Engineer: The target is H/ACA ribonucleoprotein complex subunit 2.

Target sequence: MEVDTEPAAVERALLTSPLAHPLAEDKLTKKALKVVKKAAKKRHVKRGVREVVKALRKGEKGVVIIAGDISPMDVISHLPVLCEDHSVPYCFVPSKEDLGAAGRTKRPTSCVMIVPGGGQRKSEDTSDYQEGYDECRKAMAKLNAAMTV

Starting binder: SEEERQRAEIRREFNETIKRIDRLIERTKRLLKKHPKKRYYFRSYVNTLKDYKELSKKIKKAKDSVDALRKSLRILRNAIDRLERQIDGIAAQ

Structure prediction before any mutation:
Amino acid sequence: MEVDTEPAAVERALLTSPLAHPLAEDKLTKKALKVVKKAAKKRHVKRGVREVVKALRKGEKGVVIIAGDISPMDVISHLPVLCEDHSVPYCFVPSKEDLGAAGRTKRPTSCVMIVPGGGQRKSEDTSDYQEGYDECRKAMAKLNAAMTV
Amino acid sequence: SEEERQRAEIRREFNETIKRIDRLIERTKRLLKKHPKKRYYFRSYVNTLKDYKELSKKIKKAKDSVDALRKSLRILRNAIDRLERQIDGIAAQ
């Protein structure tokens, strides 16, 4: 997405955490949080670092959304590498409060993993969010593939 | 005109800033290679520096006023200073 060049827009663009890569733009953020909300209603999400790491290590598939305003960042710094090692798409969203609200909790949340159907062993109905999930997964995978060194 | 002269000076300053960003990218890539246990940090910093580079190029070509260009340049340089300090801090840990 193009960034406006006026000084105020430049300032806002430069306030984003330098460690929150890839950061979802507004459209993807809204779509991802909407899918999280629908999946959370069916309990098809893992919330927090411990649960997400456990799910990834068990080989669960899905997508991971990470809050970009977590401090200290070392709390979540291993998640991008772990996601890449398990071929799980991921992205950052700006606000831990927004992520928590989408996950149907009253507390800010550092990360959420959507596990469609509740996991490999459950295969529960996903029709309420499947289309949105597929769109988000593809967008996140594209963002992950565009990251370079 | 004086405005044209000022725009030329600002454009040169953006070019110098872009060169600084390139040097930081290369240094950070070396740090990434040297510190594989810290790859999340240094890889992230490389990508942020690339974003700053593209933003710098866009602002350099903008038809904004001289005053706006100078303000954006100050904001950009301050962000680069902060990022360099973060890179140095992680490298020293």

Analyst: Every structure and binding outcome here is computed, and none is measured.

Engineer: The first step is V46E+S72D, in the binder's second and third helices. What happens?

Analyst: It is predicted to diminish binding sharply. Position 46 has no stable target contact either way. S72 grazes the target from T5 to V10, whereas D72 rests against V10, plausibly a poor place for a charge. The binder also loses contacts with target V149, so the cause is uncertain.

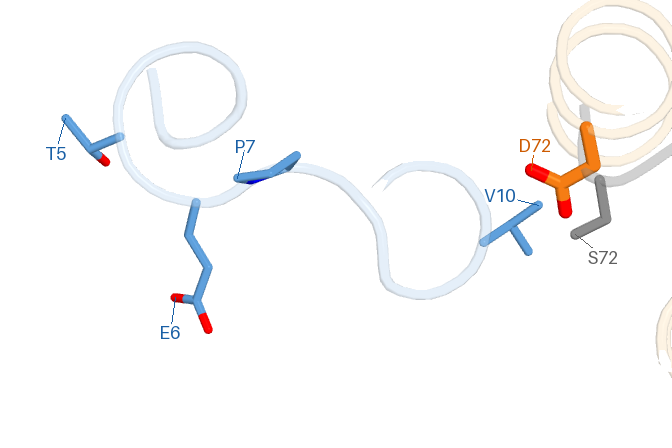
S72D beside target T5, E6, P7 and V10, with the old side chain gray, the new one orange and target residues blue. The close-ups each come from a single predicted structure, whose polar contacts are dashed; the discussion ignores those that don't recur across predictions.

Engineer: What about Y41R+Y45F+A62F, in helix 2 and the following loop?

Analyst: Predicted binding falls steeply, and no reliable complex emerges. In the parent, still the starting design, Y41 lies against target L19 and S77, Y45 against P18 and L19, and A62 against T5. Losing a ring or crowding the loop could each be responsible.

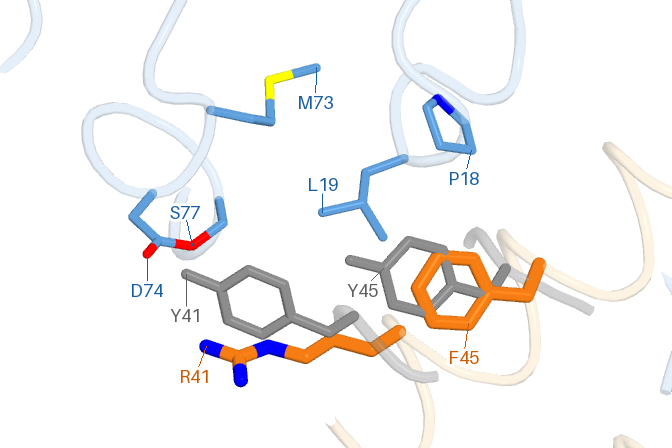
Y41R and Y45F near target P18, L19 and S77.

Engineer: And S44A+N47E, in helix 2?

Analyst: Predicted binding holds steady, so the parent stays. Alanine keeps serine's contact with target L19. E47 remains against H21 and trades a hydrogen bond to the T148 backbone for contact with M147.

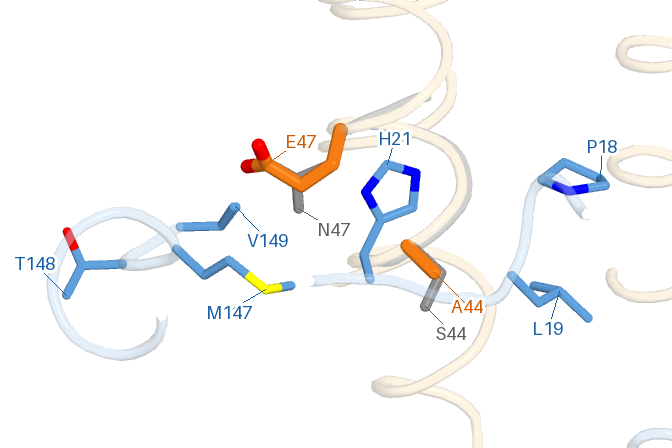
S44A and N47E near target L19, H21, M147 and T148.

Engineer: How does Y40W fare alone?

Analyst: It is predicted to leave binding about the same, and is not kept. Both rings touch target L19, S77, P80 and F92. Tryptophan adds M73 but gives up tyrosine's hydrogen bond to the L19 backbone, perhaps an even exchange.

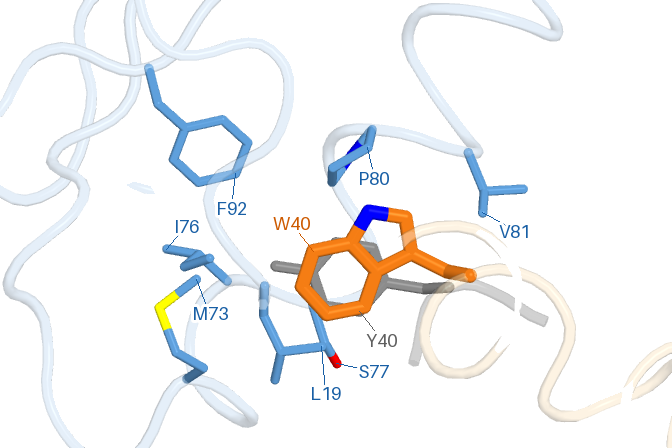
Y40W among target L19, M73, S77, P80 and F92.

Engineer: Next is L32K+K50R+K71R, one swap in each helix.

Analyst: That is predicted to diminish binding. K32 stays against target V149 and adds a hydrogen bond to its backbone, R50 keeps the bond to T148, and R71 still meets P7. Binder K29 loses V149, but the contacts offer no clear explanation.

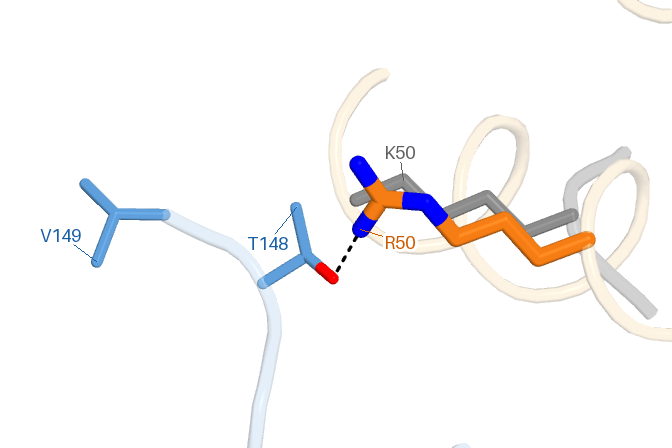
K50R beside target T148 and V149.

Engineer: What does L55E+K58R+Q86M do, in helices 2 and 3?

Analyst: A large loss of binding is predicted, with no dependable placement of the binder. In the parent, L55 rests on target L14, K58 hydrogen-bonds to the V3 backbone, and Q86 skims P18. A charge against greasy L14 is a likely culprit, though that swap is not isolated.

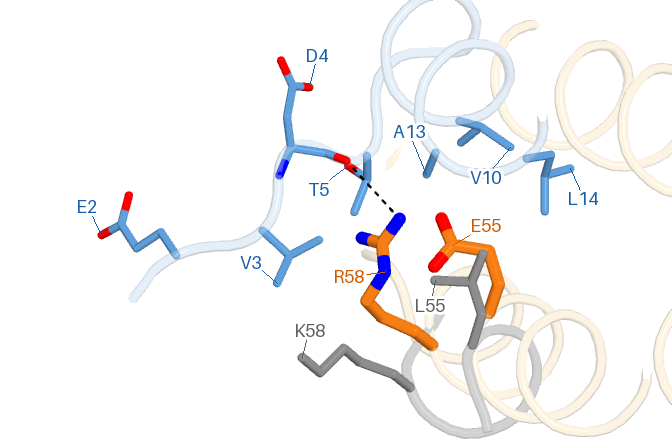
L55E and K58R near target V3, T5 and L14.

Engineer: And R39Q+D51N+Q86W, in the same helices?

Analyst: The prediction shows little change, so the parent stands. Q39 lets go of target V81, N51 only brushes M1 and H21, and W86 settles against P18 and M73. Binder Y40 and Y41 gain backbone hydrogen bonds while Y40 loses S77 and F92, so the changes may cancel.

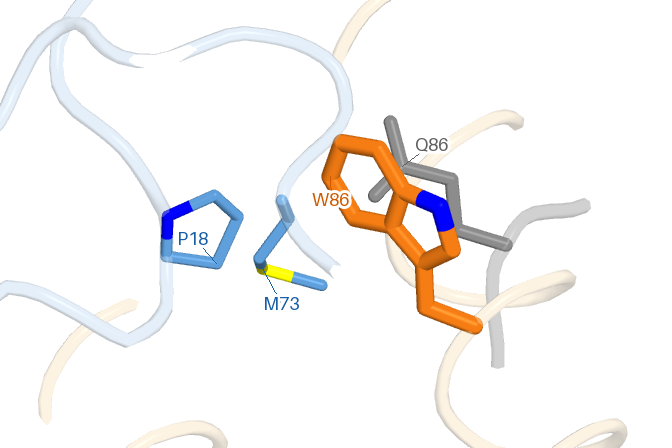
Q86W beside target P18 and M73.

Engineer: What comes of R39W+S44H, in helix 2?

Analyst: This pair is predicted to diminish binding severely, leaving no trustworthy complex. The parent's R39 touches target V81, and its small S44 sits against L19. Either new ring might be too bulky.

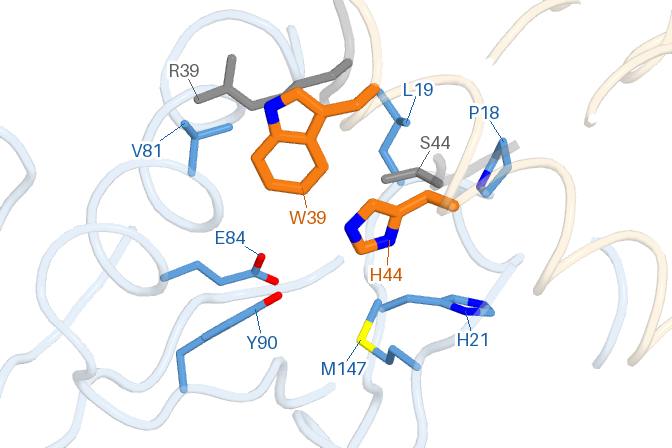
R39W and S44H near target L19, H21 and V81.

Engineer: How about Y45H by itself?

Analyst: Binding is predicted to diminish. Tyrosine covers target P18 and L19, while histidine reaches only L19. The smaller, more polar ring probably covers this nonpolar patch less well.

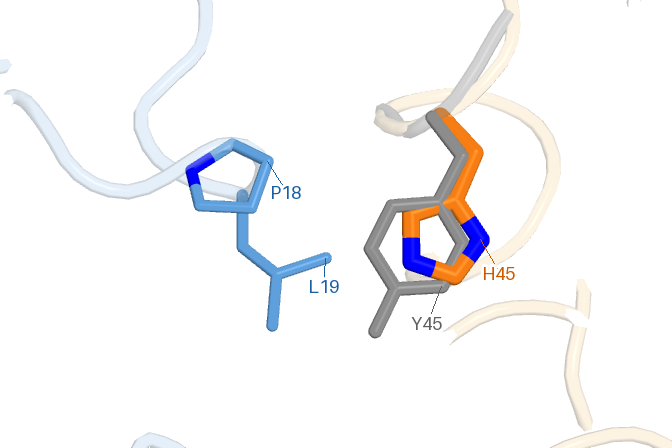
Y45H beside target P18 and L19.

Engineer: And S44L alone?

Analyst: Predicted binding drops drastically, and the binder finds no convincing position. Leucine might seem a natural partner for target L19, but serine and alanine both fit there, suggesting little room for a branched, greasy side chain.

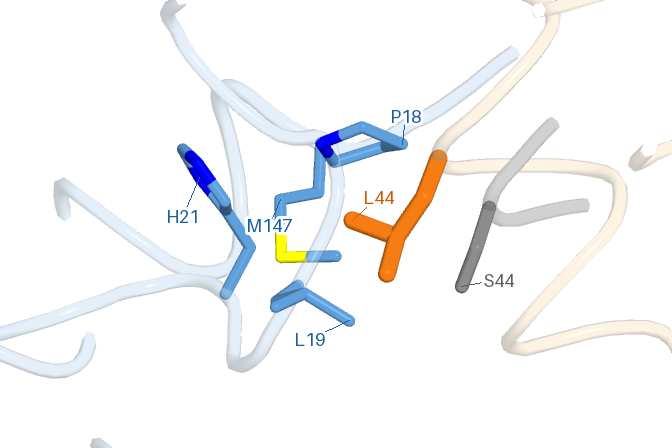
S44L near target P18, L19, H21 and M147.

Engineer: What about K58H+A68L+K71Y, in helices 2 and 3?

Analyst: Together they are predicted to diminish binding. H58 touches target V3 but loses lysine's backbone hydrogen bond and its contact with T5. L68 and Y71 both stay on P7, while binder I75 shifts from P7 to V10. The lost bond may matter, but no swap is separated out.

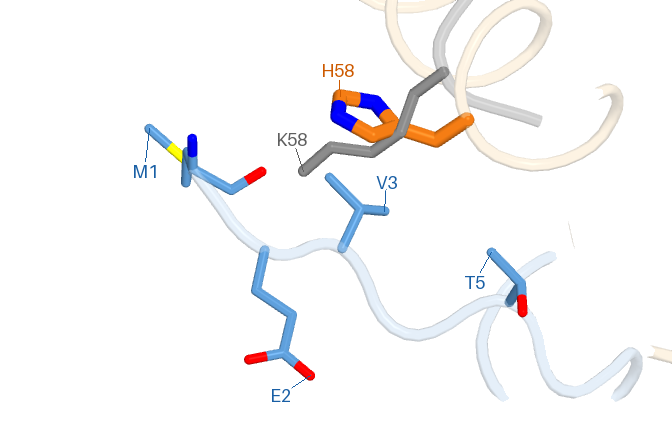
K58H near target V3 and T5.

Engineer: The next step is S44N+N47F+T48S, all in helix 2.

Analyst: It is predicted to boost binding and becomes the parent. N44 adds a hydrogen bond to the target's L19 backbone and touches H21. Asparagine is close to leucine in size, so its polarity may be what suits this spot. F47 gives up the T148 hydrogen bond but spreads across H21, M147, T148 and V149. S48 keeps threonine's bonds to H21 and the P18 backbone. Credit belongs to the group.

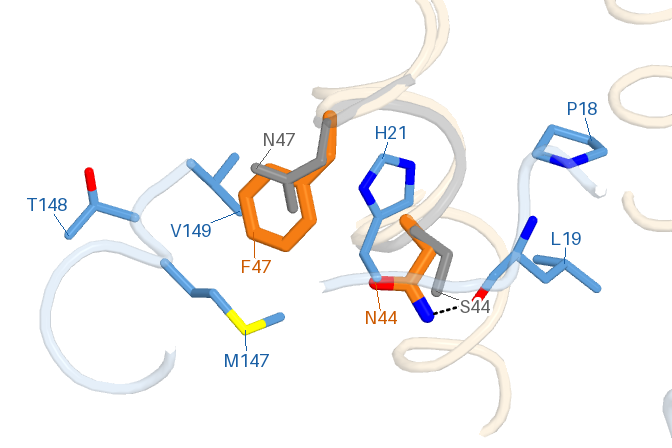
S44N and N47F near target L19, H21, M147, T148 and V149.

Engineer: On that parent, what does A68K+I90K do in helix 3?

Analyst: The pair is predicted to boost binding too, and carries forward. K68 keeps alanine's contact with target P7 and adds a salt bridge to E6. K90 just reaches D74, where isoleucine had no stable partner. Positive charge near these acids probably helps, although binder D64 now sits close to the like-charged E6.

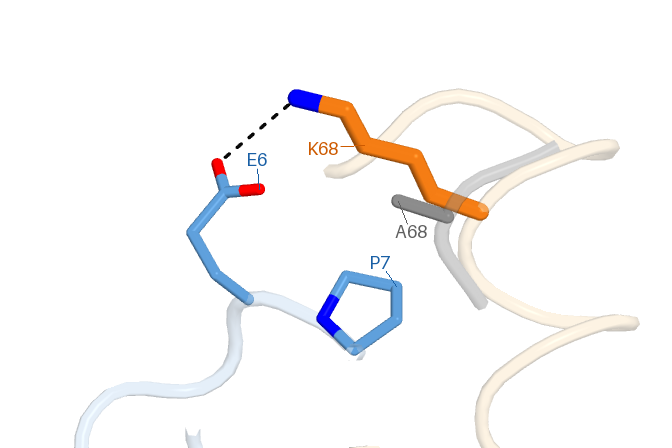
A68K beside target E6 and P7.

Engineer: What does Y40W do in this background?

Analyst: Here it is predicted to boost binding, and it joins the parent. Tryptophan again gives up the bond to target L19, but now adds both M73 and V81. Binder Y41 gains D74, and R43 regains V149. This parent's tyrosine has already lost F92, so the larger ring may have more to offer than it does in the starting design.

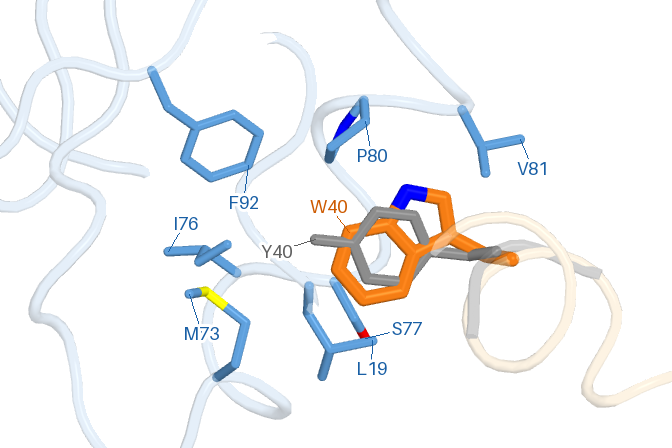
Y40W among target L19, M73, S77, P80 and V81.

Engineer: And K71E, in helix 3?

Analyst: Predicted binding is essentially unchanged, and the parent keeps lysine. Both side chains lie against target P7, suggesting the contact depends little on charge.

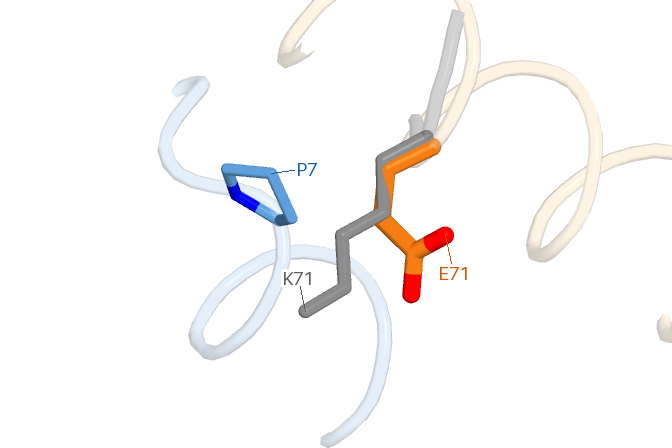
K71E beside target P7.

Engineer: What about L32Q+W40G+I75L, across all three helices?

Analyst: They are predicted to diminish binding greatly. G40 abandons the tryptophan's contacts with target L19, M73, S77 and P80, and only grazes V81. Q32 nearly leaves V149, L75 loses V10, and binder Y41 slips off L19 and D74. Removing the large ring is probably the main cost, though all three swaps shed contact.

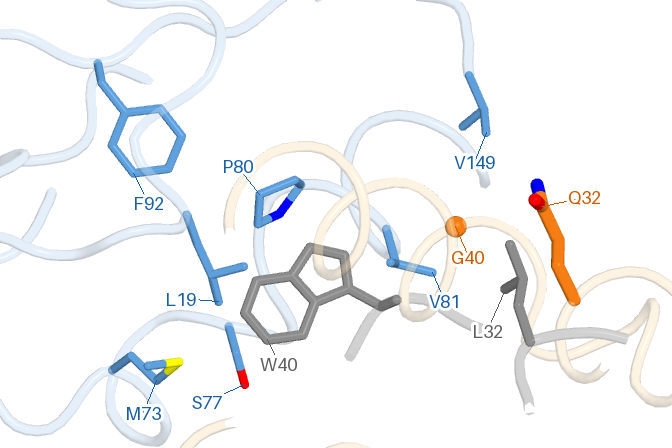
W40G and L32Q near target L19, M73, P80, V81 and V149.

Engineer: Which design is best overall?

Analyst: The one carrying Y40W+S44N+N47F+T48S+A68K+I90K. It is predicted to bind far better than the start, with a confidently modelled interface.

Final binder: SEEERQRAEIRREFNETIKRIDRLIERTKRLLKKHPKKRWYFRNYVFSLKDYKELSKKIKKAKDSVDKLRKSLRILRNAIDRLERQIDGKAAQ

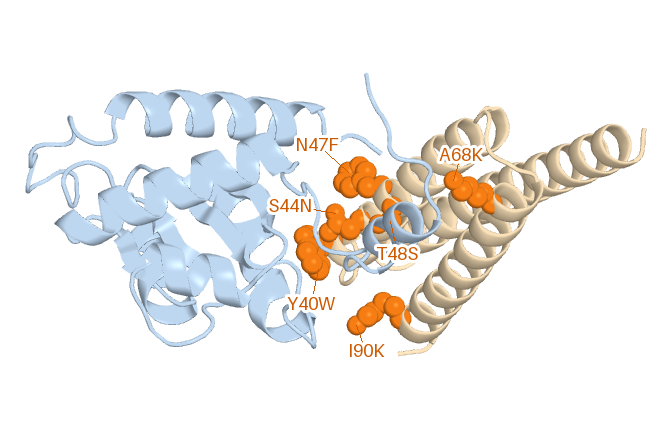
The final complex, with the target pale blue, the binder pale orange and side chains that differ from the start as orange spheres.

Engineer: So what does this target want from a binder?

Analyst: The predictions favor aromatic rings along helix 2: W40 over target L19, M73, P80 and V81, Y41 and Y45 around L19, and F47 across H21 and the target's tail. Between them, they favor compact polar residues at 44 and 48, bonding to the backbone of target L19 and P18.

The best model also keeps nonpolar L32 on target V149, L55 on L14, and I59 and I75 on V10. Its R43, K68 and K90 pair with target E84, E6 and D74, while position 71 accepts either lysine or glutamate.

The predictions argue most directly against leucine at 44 and histidine at 45. From combined swaps, and so less certainly, they also discourage histidine at 44, glycine at 40 and acids at 55 or 72.